The target is an extradiol ring-cleavage dioxygenase LigAB LigA subunit domain-containing protein from Chloroflexota, or possibly one domain of it.

Target sequence: MSSDLERLVGRAVTDKAFRDKLLADPEGVVKQAGLQLSAEEMEKLKAGVKGKSSKELDEQLALLRTRWM

Starting antibody Fv, numbered sequentially along each chain: VH: QVQLVQSGAEVKETGESLNISCKVSGNSSTLYWDSWVRQMPGNGLEWMGRISPFDSTINYRPSFQGHVTISADKSTSTAYLQWRSLKASDTAMYYCARERFELGPRSFLIFYSAIWGQGTMVTVSS VL: EIVMTQSPLTLPVTPGAPASISCRSSQSLLDSNGDSLLDWYLQKPGQSPQLLIYLASNRYSGVPDRFSGSGSGTDFTLKISRVEAEDVGVYYCMQSLEPPDFGQGTRLEIK

Folding the sequences together gives this model.
């Protein structure tokens, strides 16, 4: 896990507006934020958001607040 | 790169207070859970409690509620485990643990407790 | 509280032989995404626990492929295809569906 991917994900968990932009255009958001992801990391990011609604992603991330250990 | 470094071993007497620490070396994200795990001599692992990275909510295993205090200082990336009054049964190794994550095909994020401190041995004599 | 029961508690193994460790939970560990919230740890002598397998079957980075996890819901298995001397230690399963519970541990020994 690169530090840039970790930074992107941390922001996506806490910032709704950023999360919605990430859903719409993951490559654009990464480029605009000046983050450097490997090709493998970018493909996983695109796959992780593909076909998800904003509600679905919000629900998956809300589970982090109840996650144990 | 990321390491959890715990404070040094402690030798104490019953009734004394104690504060042990767990510091993240390097710059860390604000989305990781910090947990404490006890291992009594010759015994298995026992989850004690954790502090939320999102709102600093603290959850304890009921058997530890009221006996220990978990806290964190975000400005120093340090988690703490504290006792007001130690018992002989508090003699144990104490670990802090923190999650790592990765992207996953079913869930956007998958979390697992991959980062462990080296442990702090606490010895409490009567 | 979810009771986590490991068997066997002590596992003597000849070097190069396979090993299998069972972990059973008192209730299902499936979450709403269909993942089983069951992890496996190894604690080598004198060391901190180290993660081997997360979500029942995913090998953590750097873990040799001779380790595999299987199972879902309540019945889980950790397998080592060919035991090596460095595999000695205590293996723990852990549920994380609610406040975590560890199994009692399985001590793997070379005989």
């Amino acid at each position: 896990m690169s530090s840039d991917l970790e930074r992107l994900v941390g922001r996506a968990v806490t910032d709704k507006a950023f999360r919605d932009k990430l859903l719409a255009d993951p490559e654009g958001v990464v480029k605009q934020a000046g983050l450097q992801l490997s090709a493998e990391e970018m493909e996983k990011l695109k796959a992780g958001v593909k076909g998800k609604s904003s509600k679905e992603l919000d629900e998956q991330l809300a589970l982090l607040r109840t996650r144990w250990m | 790169q990321v390491q959890l470094v715990q404070s040094g071993a402690e030798v104490k007497e019953t009734g004394e207070s104690l504060n042990i620490s767990c510091k993240v070396s390097g710059n860390s994200s604000t989305l990781y859970w910090d947990s404490w795990v006890r291992q009594m001599p010759g015994n298995g692992l026992e989850w004690m409690g954790r502090i939320s990275p999102f709102d600093s909510t603290i959850n304890y295993r009921p058997s530890f509620q009221g006996h220990v205090t978990i806290s964190a200082d975000k400005s120093t990336s340090t988690a703490y485990l504290q006792w007001r009054s130690l018992k002989a049964s508090d003699t144990a190794m104490y670990y802090c643990a923190r999650e790592r994550f990765e992207l996953g095909p079913r869930s956007f994020l998958i979390f697992y407790s991959a980062i462990w401190g080296q442990g702090t041995m606490v010895t409490v004599s009567s | 509280e979810i009771v986590m029961t490991q068997s066997p508690l002590t596992l003597p193994v000849t070097p190069g032989a396979p090993a299998s460790i069972s972990c059973r939970s008192s209730q299902s560990l499936l979450d709403s995404n269909g993942d089983s919230l069951l992890d496996w740890y190894l604690q080598k002598p004198g060391q901190s626990p180290q993660l081997l397998i997360y979500l029942a079957s995913n090998r953590y980075s750097g873990v040799p492929d001779r380790f595999s996890g299987s199972g879902s819901g309540t019945d889980f298995t950790l397998k080592i295809s060919r035991v090596e001397a460095e595999d000695v230690g205590v293996y723990y399963c852990m549920q994380s569906l609610e406040p975590p519970d560890f199994g009692q541990g399985t001590r793997l020994e070379i005989k």

All structures and binding outcomes here are predictions, with no experimental measurement behind them.

The first candidate is heavy Y32F, which removes a hydroxyl in CDR-H1. The starting design serves as the template and cannot be placed reliably on the target, so Tyr32 has no known partners. In simulations of the complex, the variant is predicted to bind about as favorably as the template. Its placement is just as uncertain, and the edit is dropped.

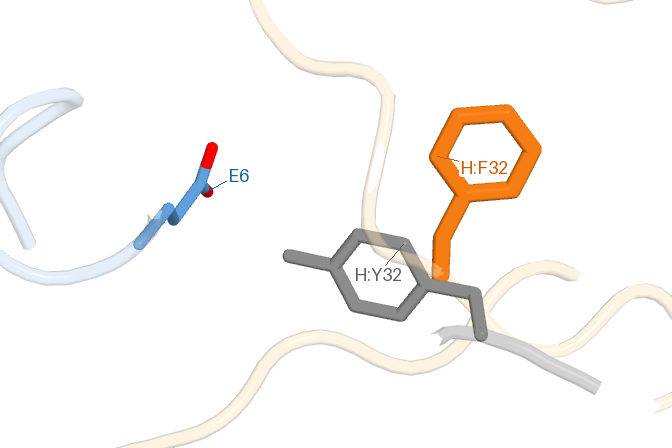
Heavy Y32F near target Glu6, with the old side chain in gray, the new one in orange and target residues in blue. Each close-up shows one of several predicted models, with close polar atoms joined by dashes; only those that persist from model to model count as bonds in the text.

Heavy N59W puts a large aromatic ring in CDR-H2, where Asn59 has no assignable contacts. Once it is introduced, the antibody is predicted to be neither a tighter nor a weaker binder. The added bulk does not settle it onto the target.

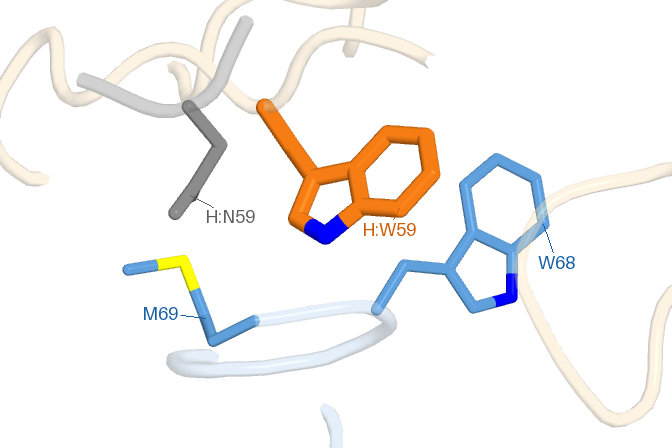
Heavy N59W with target Trp68 and Met69.

Heavy L109V shortens a hydrophobic side chain in CDR-H3, whose partners are likewise unknown. The modelled binder sticks to the target about as well as the template. It still has no dependable orientation, so the tie says little about which residue suits this position.

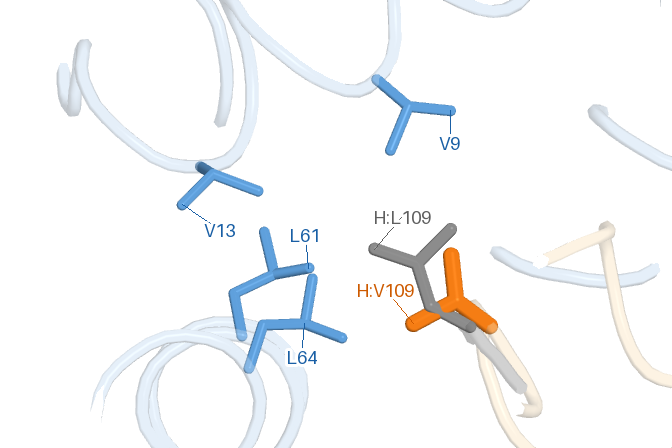
Heavy L109V with target Val9, Val13, Leu61 and Leu64.

Heavy F101L trades a CDR-H3 ring with no established contacts for an aliphatic side chain. With this edit, the complex is predicted to be about as stable as before. The binding mode remains unresolved, and Phe101 stays.

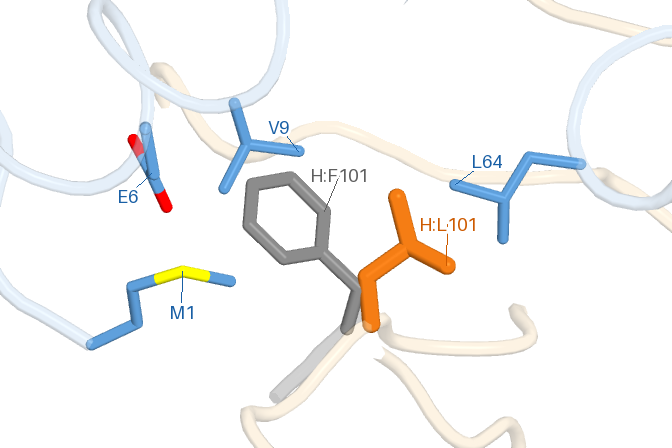
Heavy F101L with target Met1, Glu6, Val9 and Leu64.

Heavy N59S returns to the unplaced Asn59 with a smaller polar residue. It leaves the computed hold on the target about as it was. Neither shrinking nor enlarging this side chain has given the antibody a definite site.

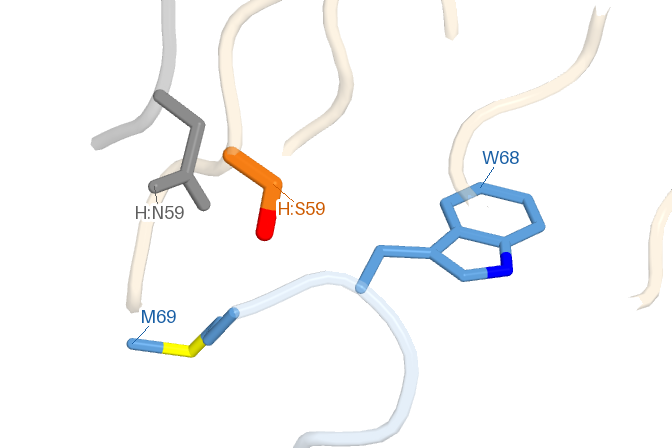
Heavy N59S with target Trp68 and Met69.

Light S96G removes the side chain of Ser96 in CDR-L3, another residue with no known partners. We'd expect binding to be on par with the template's. The extra backbone freedom brings no credible pose, and the starting design remains the template.

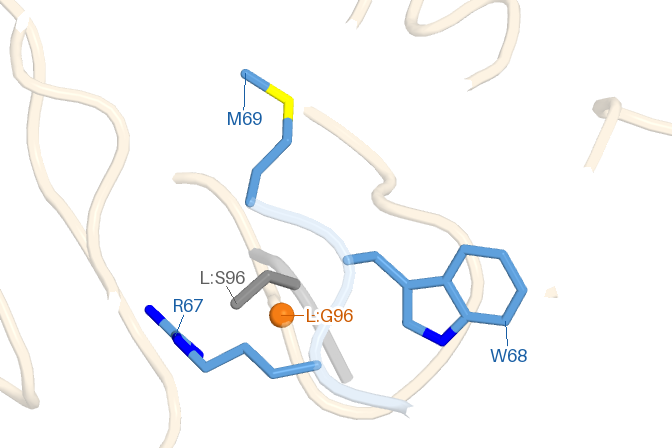
Light S96G with target Arg67, Trp68 and Met69.

Heavy D55F replaces a negative charge in CDR-H2 with an aromatic ring, and Asp55 has no contacts that can be trusted. In simulations, the variant is predicted to bind far more favorably than the template. The antibody now takes a defined pose, with Phe55 against target Val13, Leu64 and Arg65 and a backbone hydrogen bond to Arg65. The ring probably anchors it by covering a hydrophobic patch on the helices, where a carboxylate would be costly to bury. This candidate becomes the template.

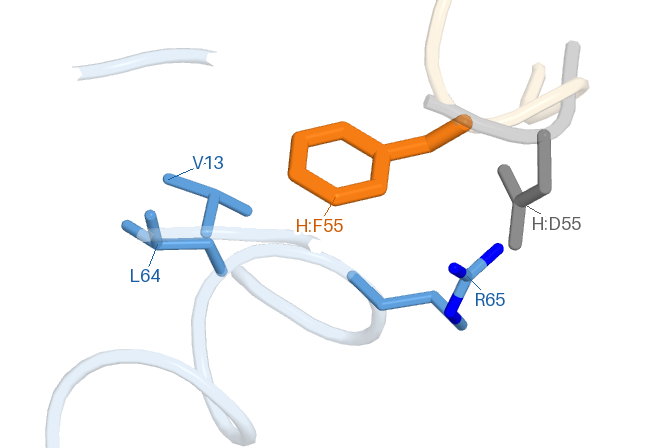
Heavy D55F, with the two binders superimposed, beside target Val13, Leu64 and Arg65.

Heavy S107I enlarges a CDR-H3 residue that only grazes target Gln60. Once it is introduced, the antibody is predicted to be a much weaker binder. It can no longer be placed with confidence. A bulky, beta-branched side chain may crowd the target or distort the loop, though there is no reliable structure to show which. Ser107 stays.

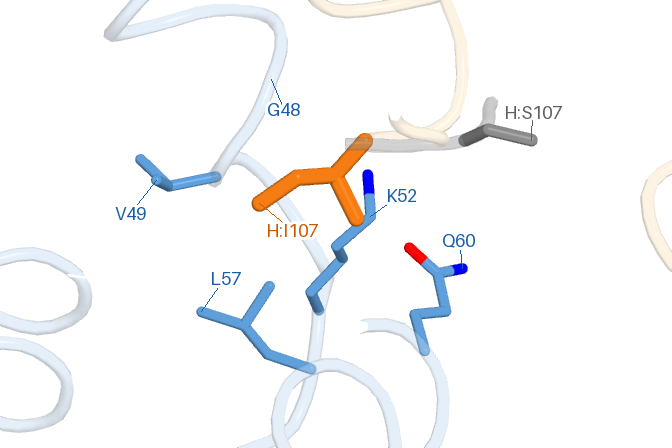
Heavy S107I overlaid on the template's pose, with target Gly48, Val49, Lys52, Leu57 and Gln60.

Heavy L103F enlarges the CDR-H3 leucine that rests against target Leu5, Lys44 and Leu45. The modelled binder sticks to the target worse than the template. Phe103 keeps those partners and also reaches Leu8 and Val9, but heavy Phe101 loses target Met1, and heavy Phe108 loses target Leu45 and Gly48. The ring seems to gain its own contacts by displacing the rest of the loop, so it is not kept.

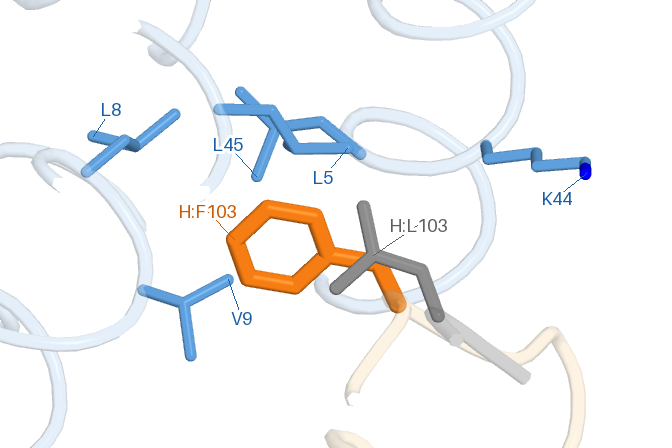
Heavy L103F with target Leu5, Leu8, Val9, Lys44 and Leu45.

Heavy R100T swaps a long, charged CDR-H3 side chain, which just brushes target Met1, for a short neutral one. With this edit, the complex is predicted to be more stable. Thr100 makes no lasting contact with the target, and heavy Phe108 loses its packing against target Leu61, so the contacts do not explain the gain. An effect on the loop's shape or charge is possible. The template now carries heavy D55F+R100T.

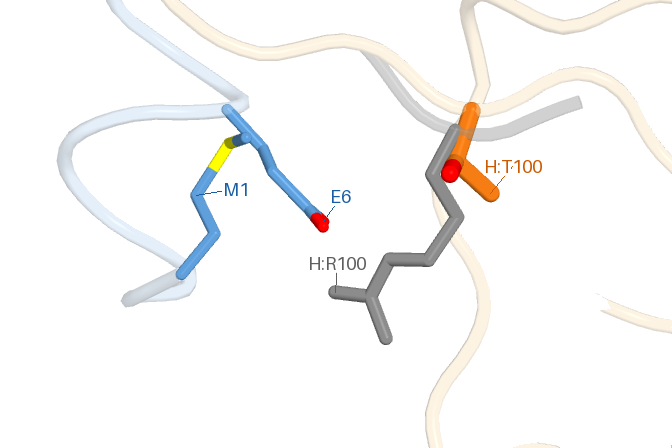
Heavy R100T with target Met1 and Glu6.

Heavy F54L replaces the CDR-H2 ring that lies across target Gly10, Val13 and Thr14. It leaves the computed hold on the target much looser. Leu54 reaches only Thr14. Farther away, heavy Arg106 loses its backbone hydrogen bond to target Lys52, and heavy Leu109 comes off target Leu61. Glycine leaves a flat spot on a helix, which a ring probably covers better than a branched chain can. Phe54 stays.

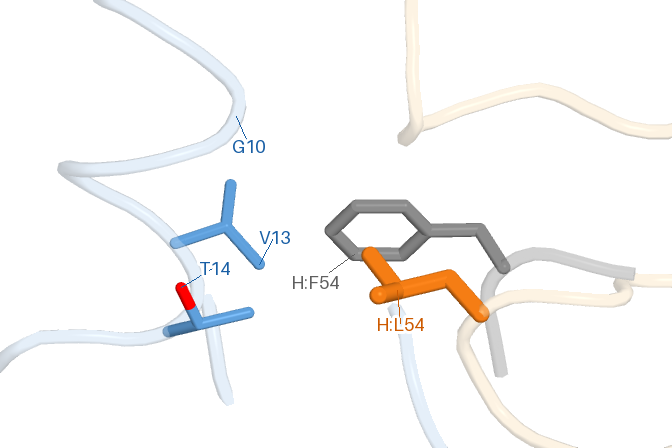
Heavy F54L with target Gly10, Val13 and Thr14.

Heavy S107A removes the hydroxyl from the serine that skims target Gln60. We'd expect binding to be on par with the template's. Ala107 makes the same glancing contact. Together with the isoleucine result, this suggests that small size matters here and the hydroxyl adds little. The template is unchanged.

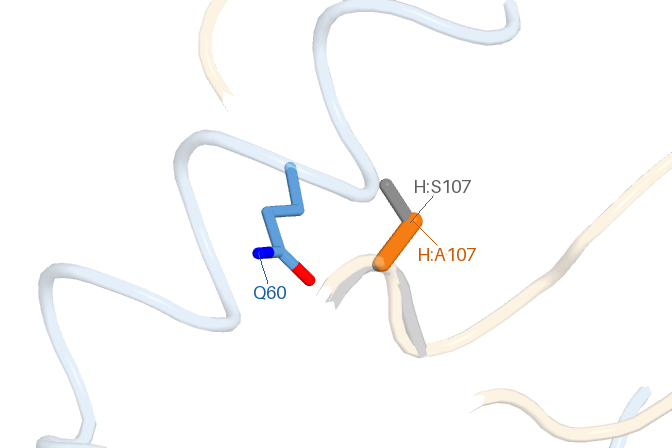
Heavy S107A with target Gln60.

Heavy N59F revisits Asn59 of CDR-H2, which now sits lightly against Arg67, Trp68 and Met69 in the target's terminal loop. In simulations, the variant is predicted to bind less favorably than the template. Phe59 packs against Trp68 and Met69, so the contacts give no clear reason for the decline. Tryptophan and serine did not help here either, although both were tried before there was a defined pose. Asn59 stays.

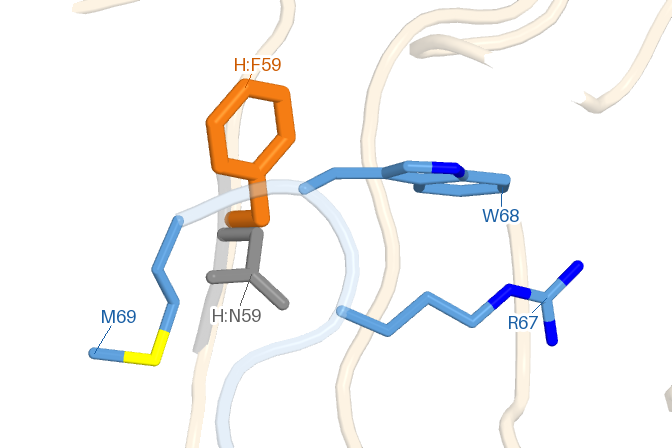
Heavy N59F with target Arg67, Trp68 and Met69.

Heavy S29K places a long positive side chain in CDR-H1, where Ser29 makes only faint contact with target Glu6. Once it is introduced, the antibody is predicted to be a much weaker binder. Lys29 lies against Glu6 and hydrogen-bonds to the backbone of Met1. Heavy Leu31 gains a backbone hydrogen bond to Glu6, while heavy Phe101 and Phe108 pick up target Leu64 and Gln60, respectively. However, heavy Phe54 loses target Val13, and heavy Pro105 and Arg106 lose their backbone hydrogen bonds to target Lys52. The lysine appears to trade important contacts for less useful ones, and it is dropped.

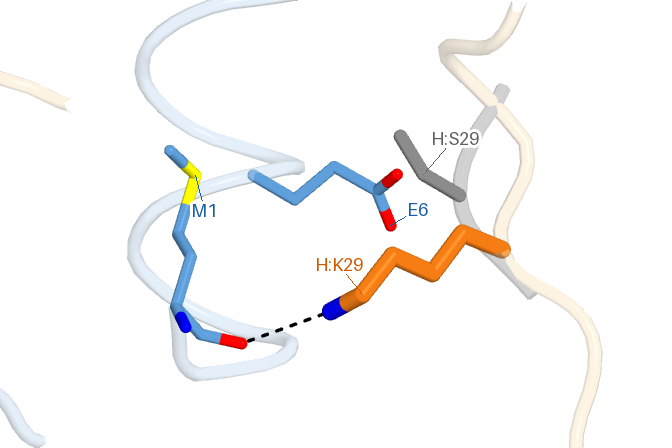
Heavy S29K with target Met1 and Glu6.

Heavy F55Y adds a hydroxyl to the CDR-H2 ring that covers target Val13, Leu64 and Arg65. The modelled binder sticks to the target worse than the template. Tyr55 keeps that packing but loses the backbone hydrogen bond to Arg65, and a new hydrogen bond from heavy Ser29 to target Glu6 does not make up the difference. As with the original aspartate, a polar group seems poorly suited to this patch. Phe55 stays.

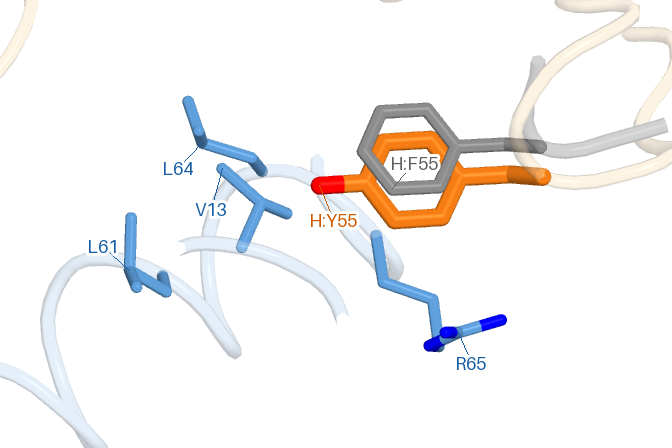
Heavy F55Y with target Val13, Leu61, Leu64 and Arg65.

Heavy R50K keeps a positive charge in CDR-H2 but changes the group carrying it. Arg50 packs against target Arg67 and Trp68 and hydrogen-bonds to the Arg67 backbone, despite the like charges. With this edit, the complex is predicted to be less stable. Lys50 still touches Trp68 and remains near the charge of Arg67, but no longer packs on that residue or bonds to it. Heavy Trp33 also loses target Leu64, and heavy Leu109 loses target Leu61. Lysine probably retains the repulsion without the compensating contacts of the flat guanidinium group, so Arg50 stays.

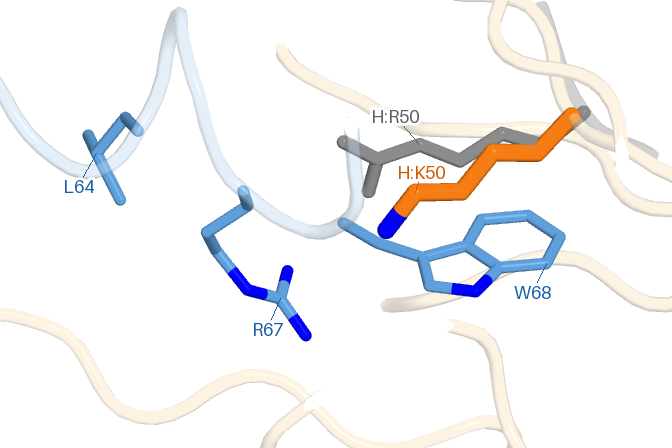
Heavy R50K with target Leu64, Arg67 and Trp68.

Heavy L103T puts a smaller, polar residue in place of the CDR-H3 leucine nestled against target Leu5, Lys44 and Leu45. It leaves the computed hold on the target much looser. The antibody shifts, Thr103 only brushes Met1, and heavy Arg106 loses its backbone hydrogen bond to target Lys52. Threonine seems too short and polar for a site where phenylalanine seemed too large. Leu103 stays.

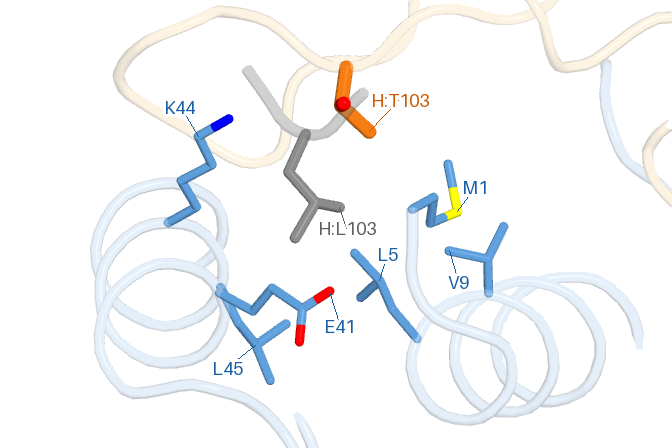
Heavy L103T with target Met1, Leu5, Val9, Glu41, Lys44 and Leu45.

The best design overall is heavy D55F+R100T, which has a confidently modelled interface and is predicted to bind far better than the starting antibody.

Final sequence: VH: QVQLVQSGAEVKETGESLNISCKVSGNSSTLYWDSWVRQMPGNGLEWMGRISPFFSTINYRPSFQGHVTISADKSTSTAYLQWRSLKASDTAMYYCARETFELGPRSFLIFYSAIWGQGTMVTVSS VL: EIVMTQSPLTLPVTPGAPASISCRSSQSLLDSNGDSLLDWYLQKPGQSPQLLIYLASNRYSGVPDRFSGSGSGTDFTLKISRVEAEDVGVYYCMQSLEPPDFGQGTRLEIK

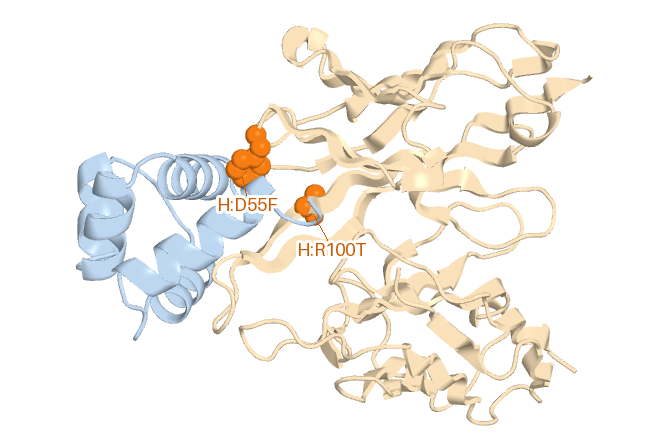
The whole final complex, with the target in pale blue, the binder in pale orange and the side chains that differ from the start as orange spheres.

The predictions favor a binder that covers the target's hydrophobic helix faces with closely fitted nonpolar side chains. In CDR-H2, that means phenylalanine at heavy 54, over target Gly10, Val13 and Thr14, and at heavy 55, against Val13, Leu64 and Arg65. In CDR-H3, it means a leucine-sized residue at heavy 103, against target Leu5, Lys44 and Leu45. Heavy Phe101, Phe108 and Leu109 extend this surface over target Val9, Gly48, Val49, Leu57 and Leu61, while heavy Trp33 and Phe111 meet Leu64. The best side chains for these supporting positions remain untested in a defined pose.

Polar contacts complete the modelled interface. Heavy Pro105 and Arg106 make backbone hydrogen bonds to target Lys52, and these are lost, one or both, in several of the least favorable candidates. Target Gln60 bonds with heavy Arg106, heavy Phe108 and light Asn33. At the terminal loop, arginine is favored over lysine at heavy 50, and heavy Glu99 forms a salt bridge with target Arg67. Target Trp68 rests against heavy Trp47 and Arg50 and light Pro99 and Pro100, with backbone hydrogen bonds to light Ser96 and Glu98.

The predictions also favor a small residue at heavy 107 and threonine over arginine at heavy 100. They argue against a charge or hydroxyl at heavy 55, leucine at heavy 54, and either phenylalanine or threonine at heavy 103. They likewise disfavor added bulk at the lightly touching heavy positions 29, 59 and 107, where a larger side chain can cost more than any new contacts return.